# Mutating a nanobody against a DUF4189 domain-containing protein

The target is a DUF4189 domain-containing protein from Alphaproteobacteria: MRLPHLPRRAVLASIAVITLAACQTAQSAGNPYKSALPALQKAGGGKTCTSCFLNKYAPATFNKAFAVSKDGAYGGRWGKDLSISAAKRAALDSCRKKPNYNPANPCVIFFENDKLVWKP

The starting nanobody, numbered sequentially along its chain: QVQLVETGGGLVQTGGSLRLSCKASGRTSGIFVMGWFRQAPGKERDFVAKIMWSSGSTTYADSVKGRFTISRDNASNMVYLLMNNLKPEDTAVYYCAANRRLPGGRILYGAKQYWGQGTQVTVSS

In silico complex, binder last:
Amino acid sequence: MRLPHLPRRAVLASIAVITLAACQTAQSAGNPYKSALPALQKAGGGKTCTSCFLNKYAPATFNKAFAVSKDGAYGGRWGKDLSISAAKRAALDSCRKKPNYNPANPCVIFFENDKLVWKP
Amino acid sequence: QVQLVETGGGLVQTGGSLRLSCKASGRTSGIFVMGWFRQAPGKERDFVAKIMWSSGSTTYADSVKGRFTISRDNASNMVYLLMNNLKPEDTAVYYCAANRRLPGGRILYGAKQYWGQGTQVTVSS
Repeated sequence: MRLPHLPRRAVLASIAVITLAACQTAQSAGNPYKSALPALQKAGGGKTCTSCFLNKYAPATFNKAFAVSKDGAYGGRWGKDLSISAAKRAALDSCRKKPNYNPANPCVIFFENDKLVWKP
Repeated sequence: QVQLVETGGGLVQTGGSLRLSCKASGRTSGIFVMGWFRQAPGKERDFVAKIMWSSGSTTYADSVKGRFTISRDNASNMVYLLMNNLKPEDTAVYYCAANRRLPGGRILYGAKQYWGQGTQVTVSS
């Protein structure tokens, strides 16, 4: 099974990327949640989604994941005893239960822990 | 920047014990949780245990409850994982993790996550 978390080398690279690659620019990097707001808007997040992301998701401890759809459906999962893979699955499930969820525009993972993983 | 350094890994027989240590250094004043994850080859990195820094409240994965104990020493910025009654399925690289509260504007904070390099634990049958 491929690790939905980074492989051993990529975990070191993820820490190093946060500190080295993101940190070649980001040794003075700001808040990764605030920095992700333009991407959240592009991914479909509206005001309620953005409020949840900033006020509930961002301050939560690991493990956590946040999902969004182009139609503004969103879901997050943070809690004890979860792997990142379980948190991602729960975030997608929560997103799919939103009344405005449209299967033609599926929920996708936006954030894993403190890392933006969504691509336009 | 926070640096986390794990020590105490090694080879042990089934039923044995090990104690892992993790020292946090650098900008530690905003750390509010520390914990342990583990990753066996070909598997996800799994949560093992965490301890809330201020309250001392602990949380364990079901697979380790009753066998593992997480503890902290606030003065030295250390977290420990005492692992008793080790089993072959506990074989993994163990990673220390921390969340540090980022300063935000007046309203917003975020949790920045940091990882150690990992320490190998191998439990022989």

All structures and outcomes here are computed, not measured, with each effect drawn from a comparison of predicted interfaces.

## Thr59Trp + Ala111Trp

What do tryptophans in CDR2 and CDR3 do? This variant is predicted to bind far more weakly than the starting design, our first reference. Binder Thr59 only grazes target Asp81, but binder Ala111 hydrogen-bonds through its backbone to target Tyr33 and the backbone of Ala58. A large ring may not fit where the chains come so close, though the variant yields no reliable pose to confirm it.

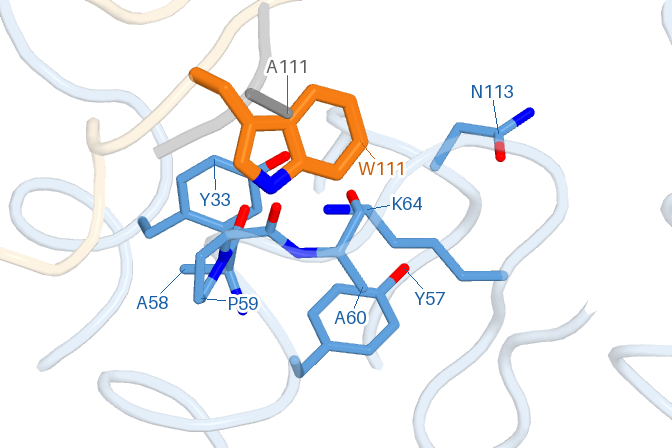
Ala111Trp, overlaid on the reference pose near target Tyr33, Ala58 and Lys64, with the old side chain gray, the new one orange and target residues blue. Throughout, dashed lines are the polar contacts of just the one model drawn; the text follows the consensus of the predictions, so the two can differ.

## Val33Phe + Leu108Ile

How does a pair of hydrophobic swaps fare? It is predicted to diminish binding sharply. In the reference, CDR1's Val33 rests on target Phe62, and CDR3's Leu108 on target Lys34 and Leu54. The variant cannot be placed with confidence. Added bulk at 33 or branching nearer the backbone at 108 could each disturb the fit.

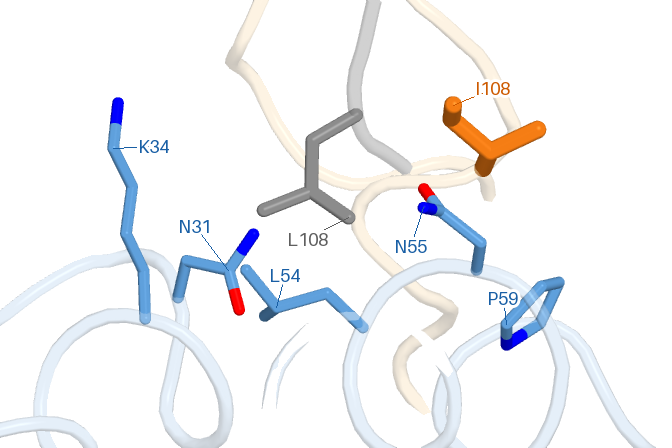
Leu108Ile beside target Lys34, Leu54 and Asn55.

## Leu108Lys + Tyr109Pro

What about lysine and proline side by side in CDR3? The variant is predicted to bind more tightly, and it becomes the reference. Where Leu108 met target Lys34 and Leu54, lysine lies against target Pro59, a contact its long hydrocarbon stem suits. Tyr109 brushed target Asn31, Leu54, Ala58 and Pro59; proline brushes only Pro59. Binder Leu102 also gains packing on target Tyr33. The loop may be settling differently, but neither mutation can be credited alone.

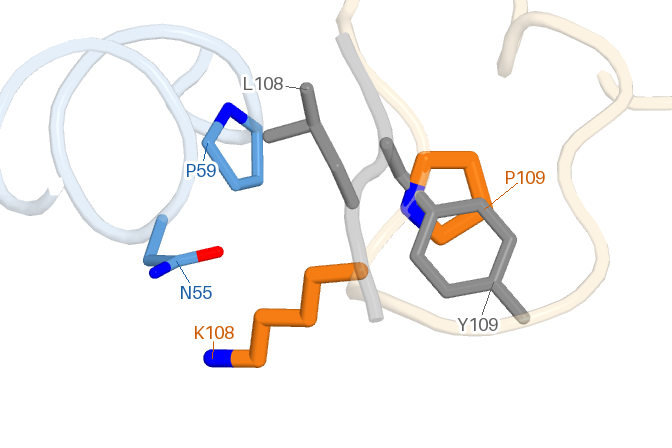
Leu108Lys + Tyr109Pro near target Asn55 and Pro59, with the old binder overlaid on the new pose.

## Ala111Tyr + Lys112Asn

Does CDR3 take a tyrosine followed by an asparagine? By the model, this variant is much less likely to bind, and no dependable pose emerges. Reference Lys112 leans on target Pro32 and forms a salt bridge with Asp114, which neutral asparagine cannot do. Tyrosine may also crowd the backbone hydrogen bonds at binder position 111.

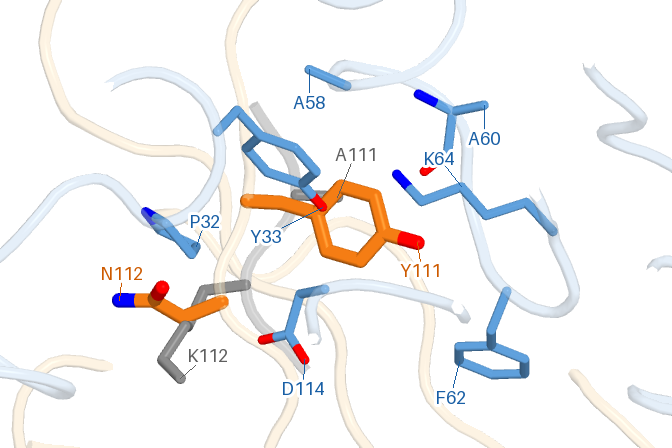
Ala111Tyr + Lys112Asn, overlaid on the reference pose near target Pro32, Tyr33 and Asp114.

## Met34Phe + Ile107Tyr

What comes of adding aromatic rings to CDR1 and CDR3? The result is a better predicted binder and the new reference. Binder residue 34 only skims target Phe62, before and after. Ile107 hardly reached target Asn55, whereas Tyr107 lies against target Lys34 and Leu54, and binder Lys108 gains a backbone hydrogen bond to Asn55. The broad ring plausibly covers the patch that Leu108 vacated, though Phe34 may contribute too.

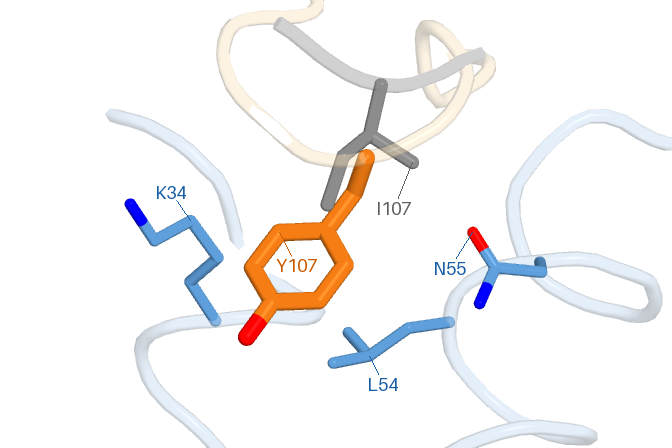
Ile107Tyr beside target Lys34, Leu54 and Asn55.

## Phe32Tyr + Asn99Met

Can CDR1 gain a hydroxyl while CDR3 gives up an amide? The exchange is predicted to diminish binding greatly, leaving the pose uncertain. Binder Phe32 sits on target Thr61. Binder Asn99 nestles against Thr61 and Phe62, hydrogen-bonding to Thr61 and to the backbone of Phe62. Methionine cannot reproduce that polar pattern, a likely cost, although the tyrosine could also matter.

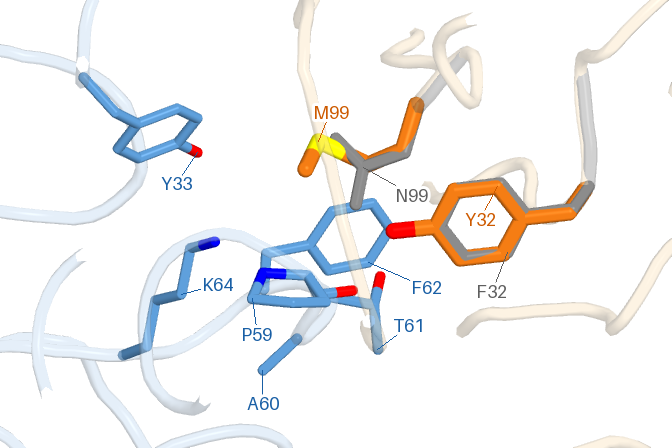
Phe32Tyr + Asn99Met, overlaid on the reference pose near target Thr61 and Phe62.

## Asn99Ala + Gly110Asp

What if one CDR3 position shrinks and another gains a charge? The variant is a far poorer predicted binder, with no trustworthy pose. Alanine removes the hydrogen-bonding amide of binder Asn99. Binder Gly110 lies lightly against target Tyr33, Ala58 and Pro59, which offer an aspartate no opposite charge. Either change could explain the loss.

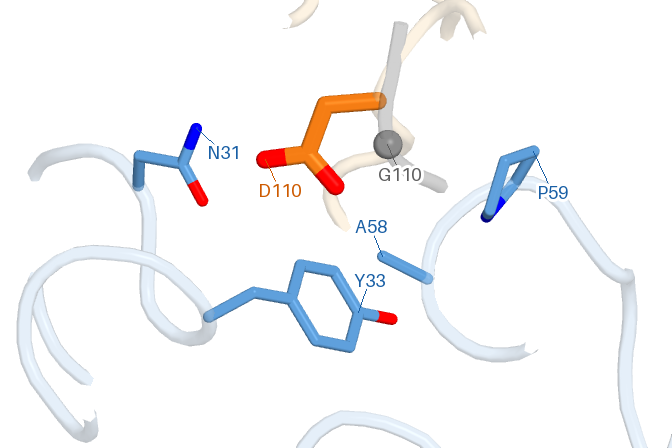
Gly110Asp, overlaid on the reference pose near target Tyr33, Ala58 and Pro59.

## Val33Thr + Tyr107Met + Ala111Trp

How do these changes across CDR1 and CDR3 combine? They are predicted to make binding much weaker, and the complex cannot be modelled reliably. Threonine brings a hydroxyl to where binder Val33 meets the ring of target Phe62, and methionine removes the ring covering target Lys34 and Leu54. Tryptophan again threatens the close approach at binder position 111, but its share is not isolated.

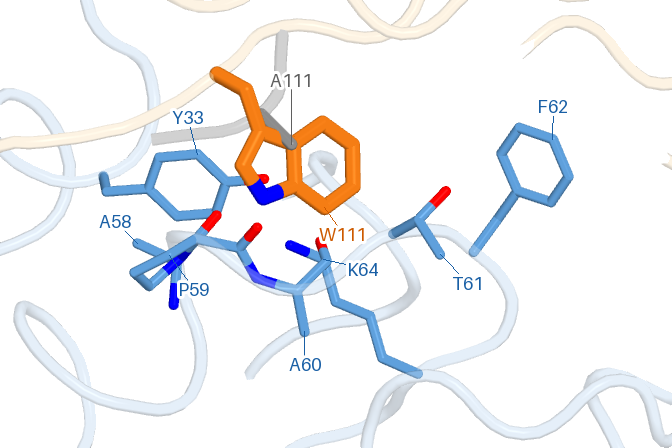
Ala111Trp, overlaid on the reference pose near target Tyr33, Ala58 and Pro59.

## Thr59Leu + Asn99Val

Can hydrophobic side chains replace polar ones in CDR2 and CDR3? The model makes this variant far less likely to bind and finds no convincing pose. Binder Thr59 now rests against target Asp81, an unpromising partner for leucine. Valine at 99 is close to asparagine in size but has no group to bond with the backbone of target Phe62, again suggesting that the amide matters.

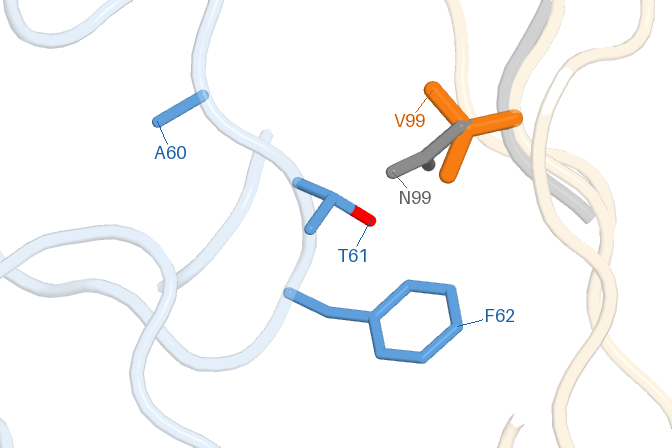
Asn99Val, overlaid on the reference pose near target Ala60, Thr61 and Phe62.

## Arg101Ile + Lys108Arg

What happens when CDR3 loses one arginine and gains another? Binding is predicted to be much weaker. Binder Arg101 hydrogen-bonds to the backbone of target Pro59, while isoleucine makes no lasting contact. Arg108 keeps the backbone hydrogen bond to target Asn55 but packs against Asn55 instead of Pro59, and binder Leu102 loses its packing on target Tyr33. Loosening the hold on Pro59 from both positions may be the cause.

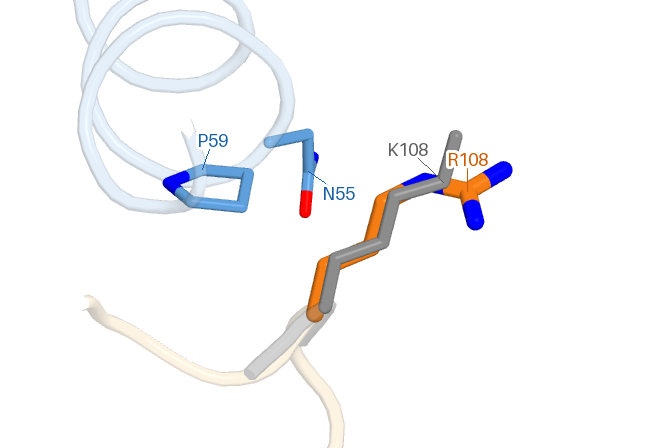
Lys108Arg beside target Asn55 and Pro59.

## Phe32Met + Ala98Ser + Pro109Tyr

What do a CDR1 methionine, a CDR3 serine and the return of Tyr109 bring? Together they are predicted to boost binding, and all pass into the reference. Met32 keeps the contact with target Thr61, which binder Val33 now shares. Ser98 grazes target Phe62, where alanine had no stable contact. Tyr109 packs against target Pro59, which proline only brushed; aromatic rings often pair well with proline.

There are losses too. Binder Phe47 no longer packs on target Asp81, and the hydrogen bonds from binder Asn99 to target Thr61 and from Arg101 to target Pro59 disappear. Those bonds seem dispensable here, perhaps offset by better packing.

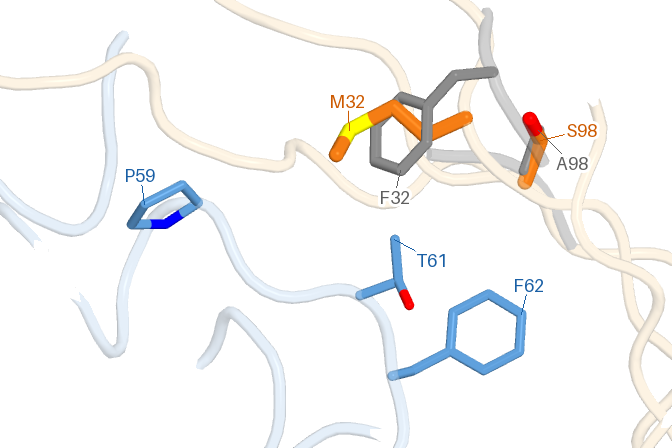
Phe32Met + Ala98Ser near target Pro59, Thr61 and Phe62.

## Val33Leu + Pro103Gln + Tyr109Asn

How about a longer residue in CDR1 and two amides in CDR3? This is a much poorer predicted binder. Leu33 touches target Thr61 and Phe62 as valine did, so its contacts explain little. Gln103 loses proline's faint contact with target Asn31, and Asn109 merely skims target Ala58 and Pro59. Losing the tyrosine's packing on Pro59 is a plausible cost, as is a floppier loop without Pro103.

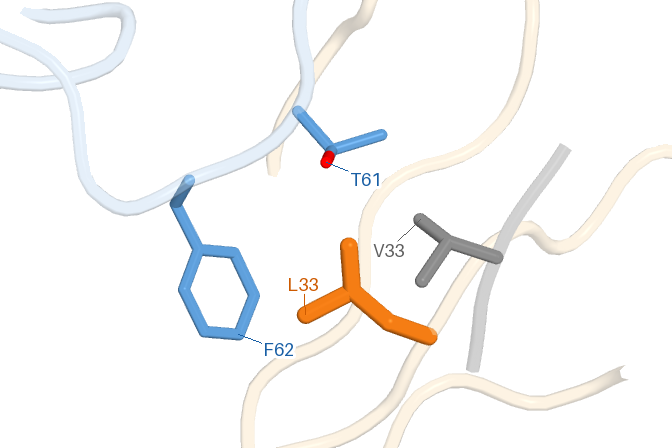
Val33Leu beside target Thr61 and Phe62.

## Ser98Ala + Tyr107Ile + Lys108Leu

What if these CDR3 positions revert to their starting residues? The reversal is predicted to diminish binding steeply, and the pose becomes unreliable. In the reference, Ser98 grazes target Phe62 and Tyr107 covers target Leu54. Lys108 lies along target Asn55 and Pro59, with a backbone hydrogen bond to Asn55. The starting design has a defined pose with these same reverted residues, so their effect probably depends on the CDR1 changes made since.

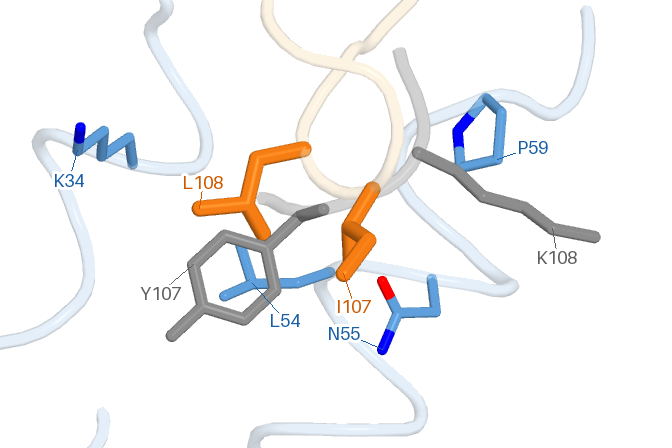
Tyr107Ile + Lys108Leu near target Leu54, Asn55 and Pro59.

## Gly110Glu + Ala111Leu

Is there room to enlarge these small CDR3 neighbors? The variant is much less likely to bind, by the model, and cannot be confidently positioned. Glutamate at 110 would bring a charge near target Tyr33, Ala58 and Pro59. Leucine at 111 may push the binder's backbone away from its hydrogen-bond partners, target Tyr33 and Ala58, as suspected for the aromatic replacements.

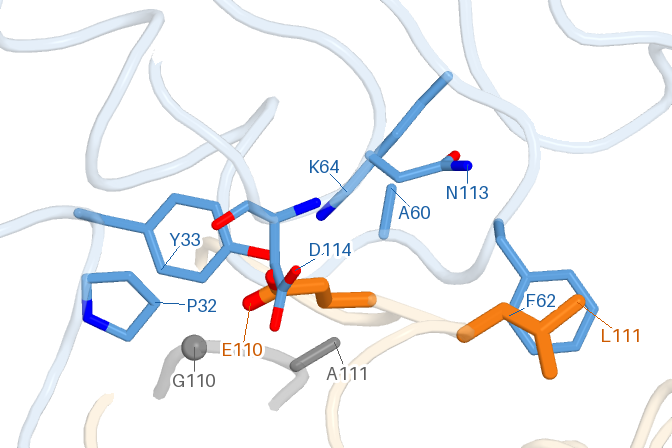
Gly110Glu + Ala111Leu, overlaid on the reference pose near target Pro32, Tyr33 and Lys64.

## Ser98Ala + Gly110Ile + Lys112Glu

How does CDR3 respond to a lost hydroxyl, added bulk and a reversed charge? The variant is predicted to bind far more weakly. Ala98 grazes target Phe62 as serine did, and Ile110 gains packing against target Asn31, Tyr33 and Ala58. But Glu112 only brushes target Ser28 and Gly30, giving up lysine's salt bridge to Asp114, packing on Pro32 and hydrogen bond to the Ser28 backbone.

Binder Leu102 also loses its packing on target Asn31, and binder Gln113 its backbone hydrogen bond to Asp114. Charge reversal near that aspartate is the natural suspect, though Ile110 may also displace the loop.

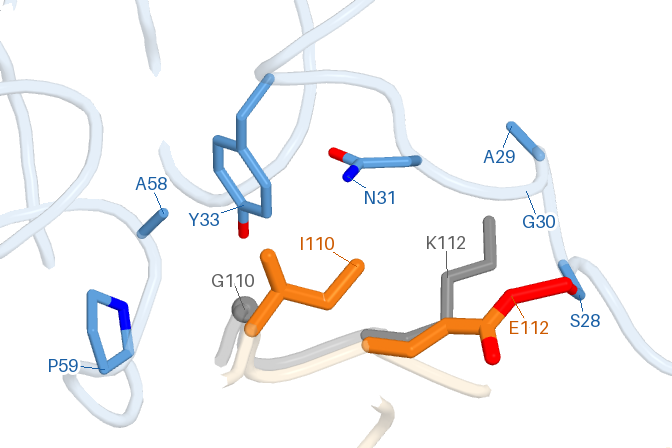
Gly110Ile + Lys112Glu near target Ser28, Gly30, Asn31 and Tyr33.

## What this target wants from a binder

The best design carries Phe32Met + Met34Phe + Ala98Ser + Ile107Tyr + Leu108Lys. It has a confidently modelled interface and is predicted to bind far more tightly than the start.

Its sequence is: QVQLVETGGGLVQTGGSLRLSCKASGRTSGIMVFGWFRQAPGKERDFVAKIMWSSGSTTYADSVKGRFTISRDNASNMVYLLMNNLKPEDTAVYYCASNRRLPGGRYKYGAKQYWGQGTQVTVSS

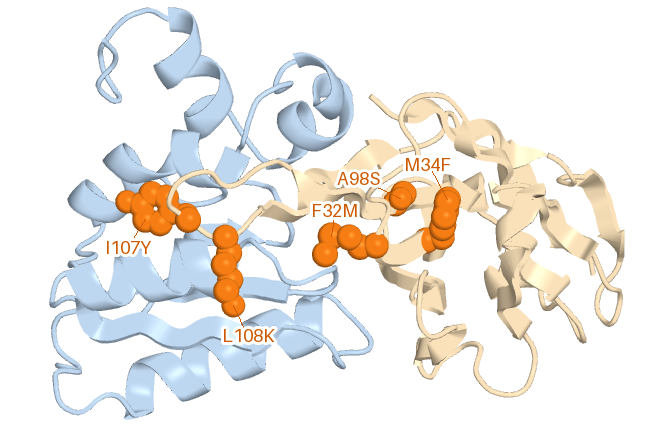
The final complex, with the target pale blue, the binder pale orange and side chains that differ from the start as orange spheres.

The predictions favor a largely hydrophobic cradle for target Thr61 and Phe62, built from binder Met32, Val33, Phe37 and Ala97. Binder Lys50 and Asn99 add packing and hydrogen bonds to the Phe62 backbone, while Phe47 rests on target Asn63.

Further along CDR3, they favor aromatic Tyr107 on target Leu54, long-chained Lys108 along target Asn55 and Pro59, and aromatic Tyr109 on Pro59. Small residues at 110 and 111 appear to let the binder's backbone reach target Tyr33 and Ala58. A positive Lys112 pairs with target Asp114, supported by the backbone of binder Gln113.

Since mutations always come in groups, the cautions are inferences. The predictions argue against replacing binder Val33, stripping the amide from Asn99, enlarging Gly110 or Ala111, and removing the positive charge at 112.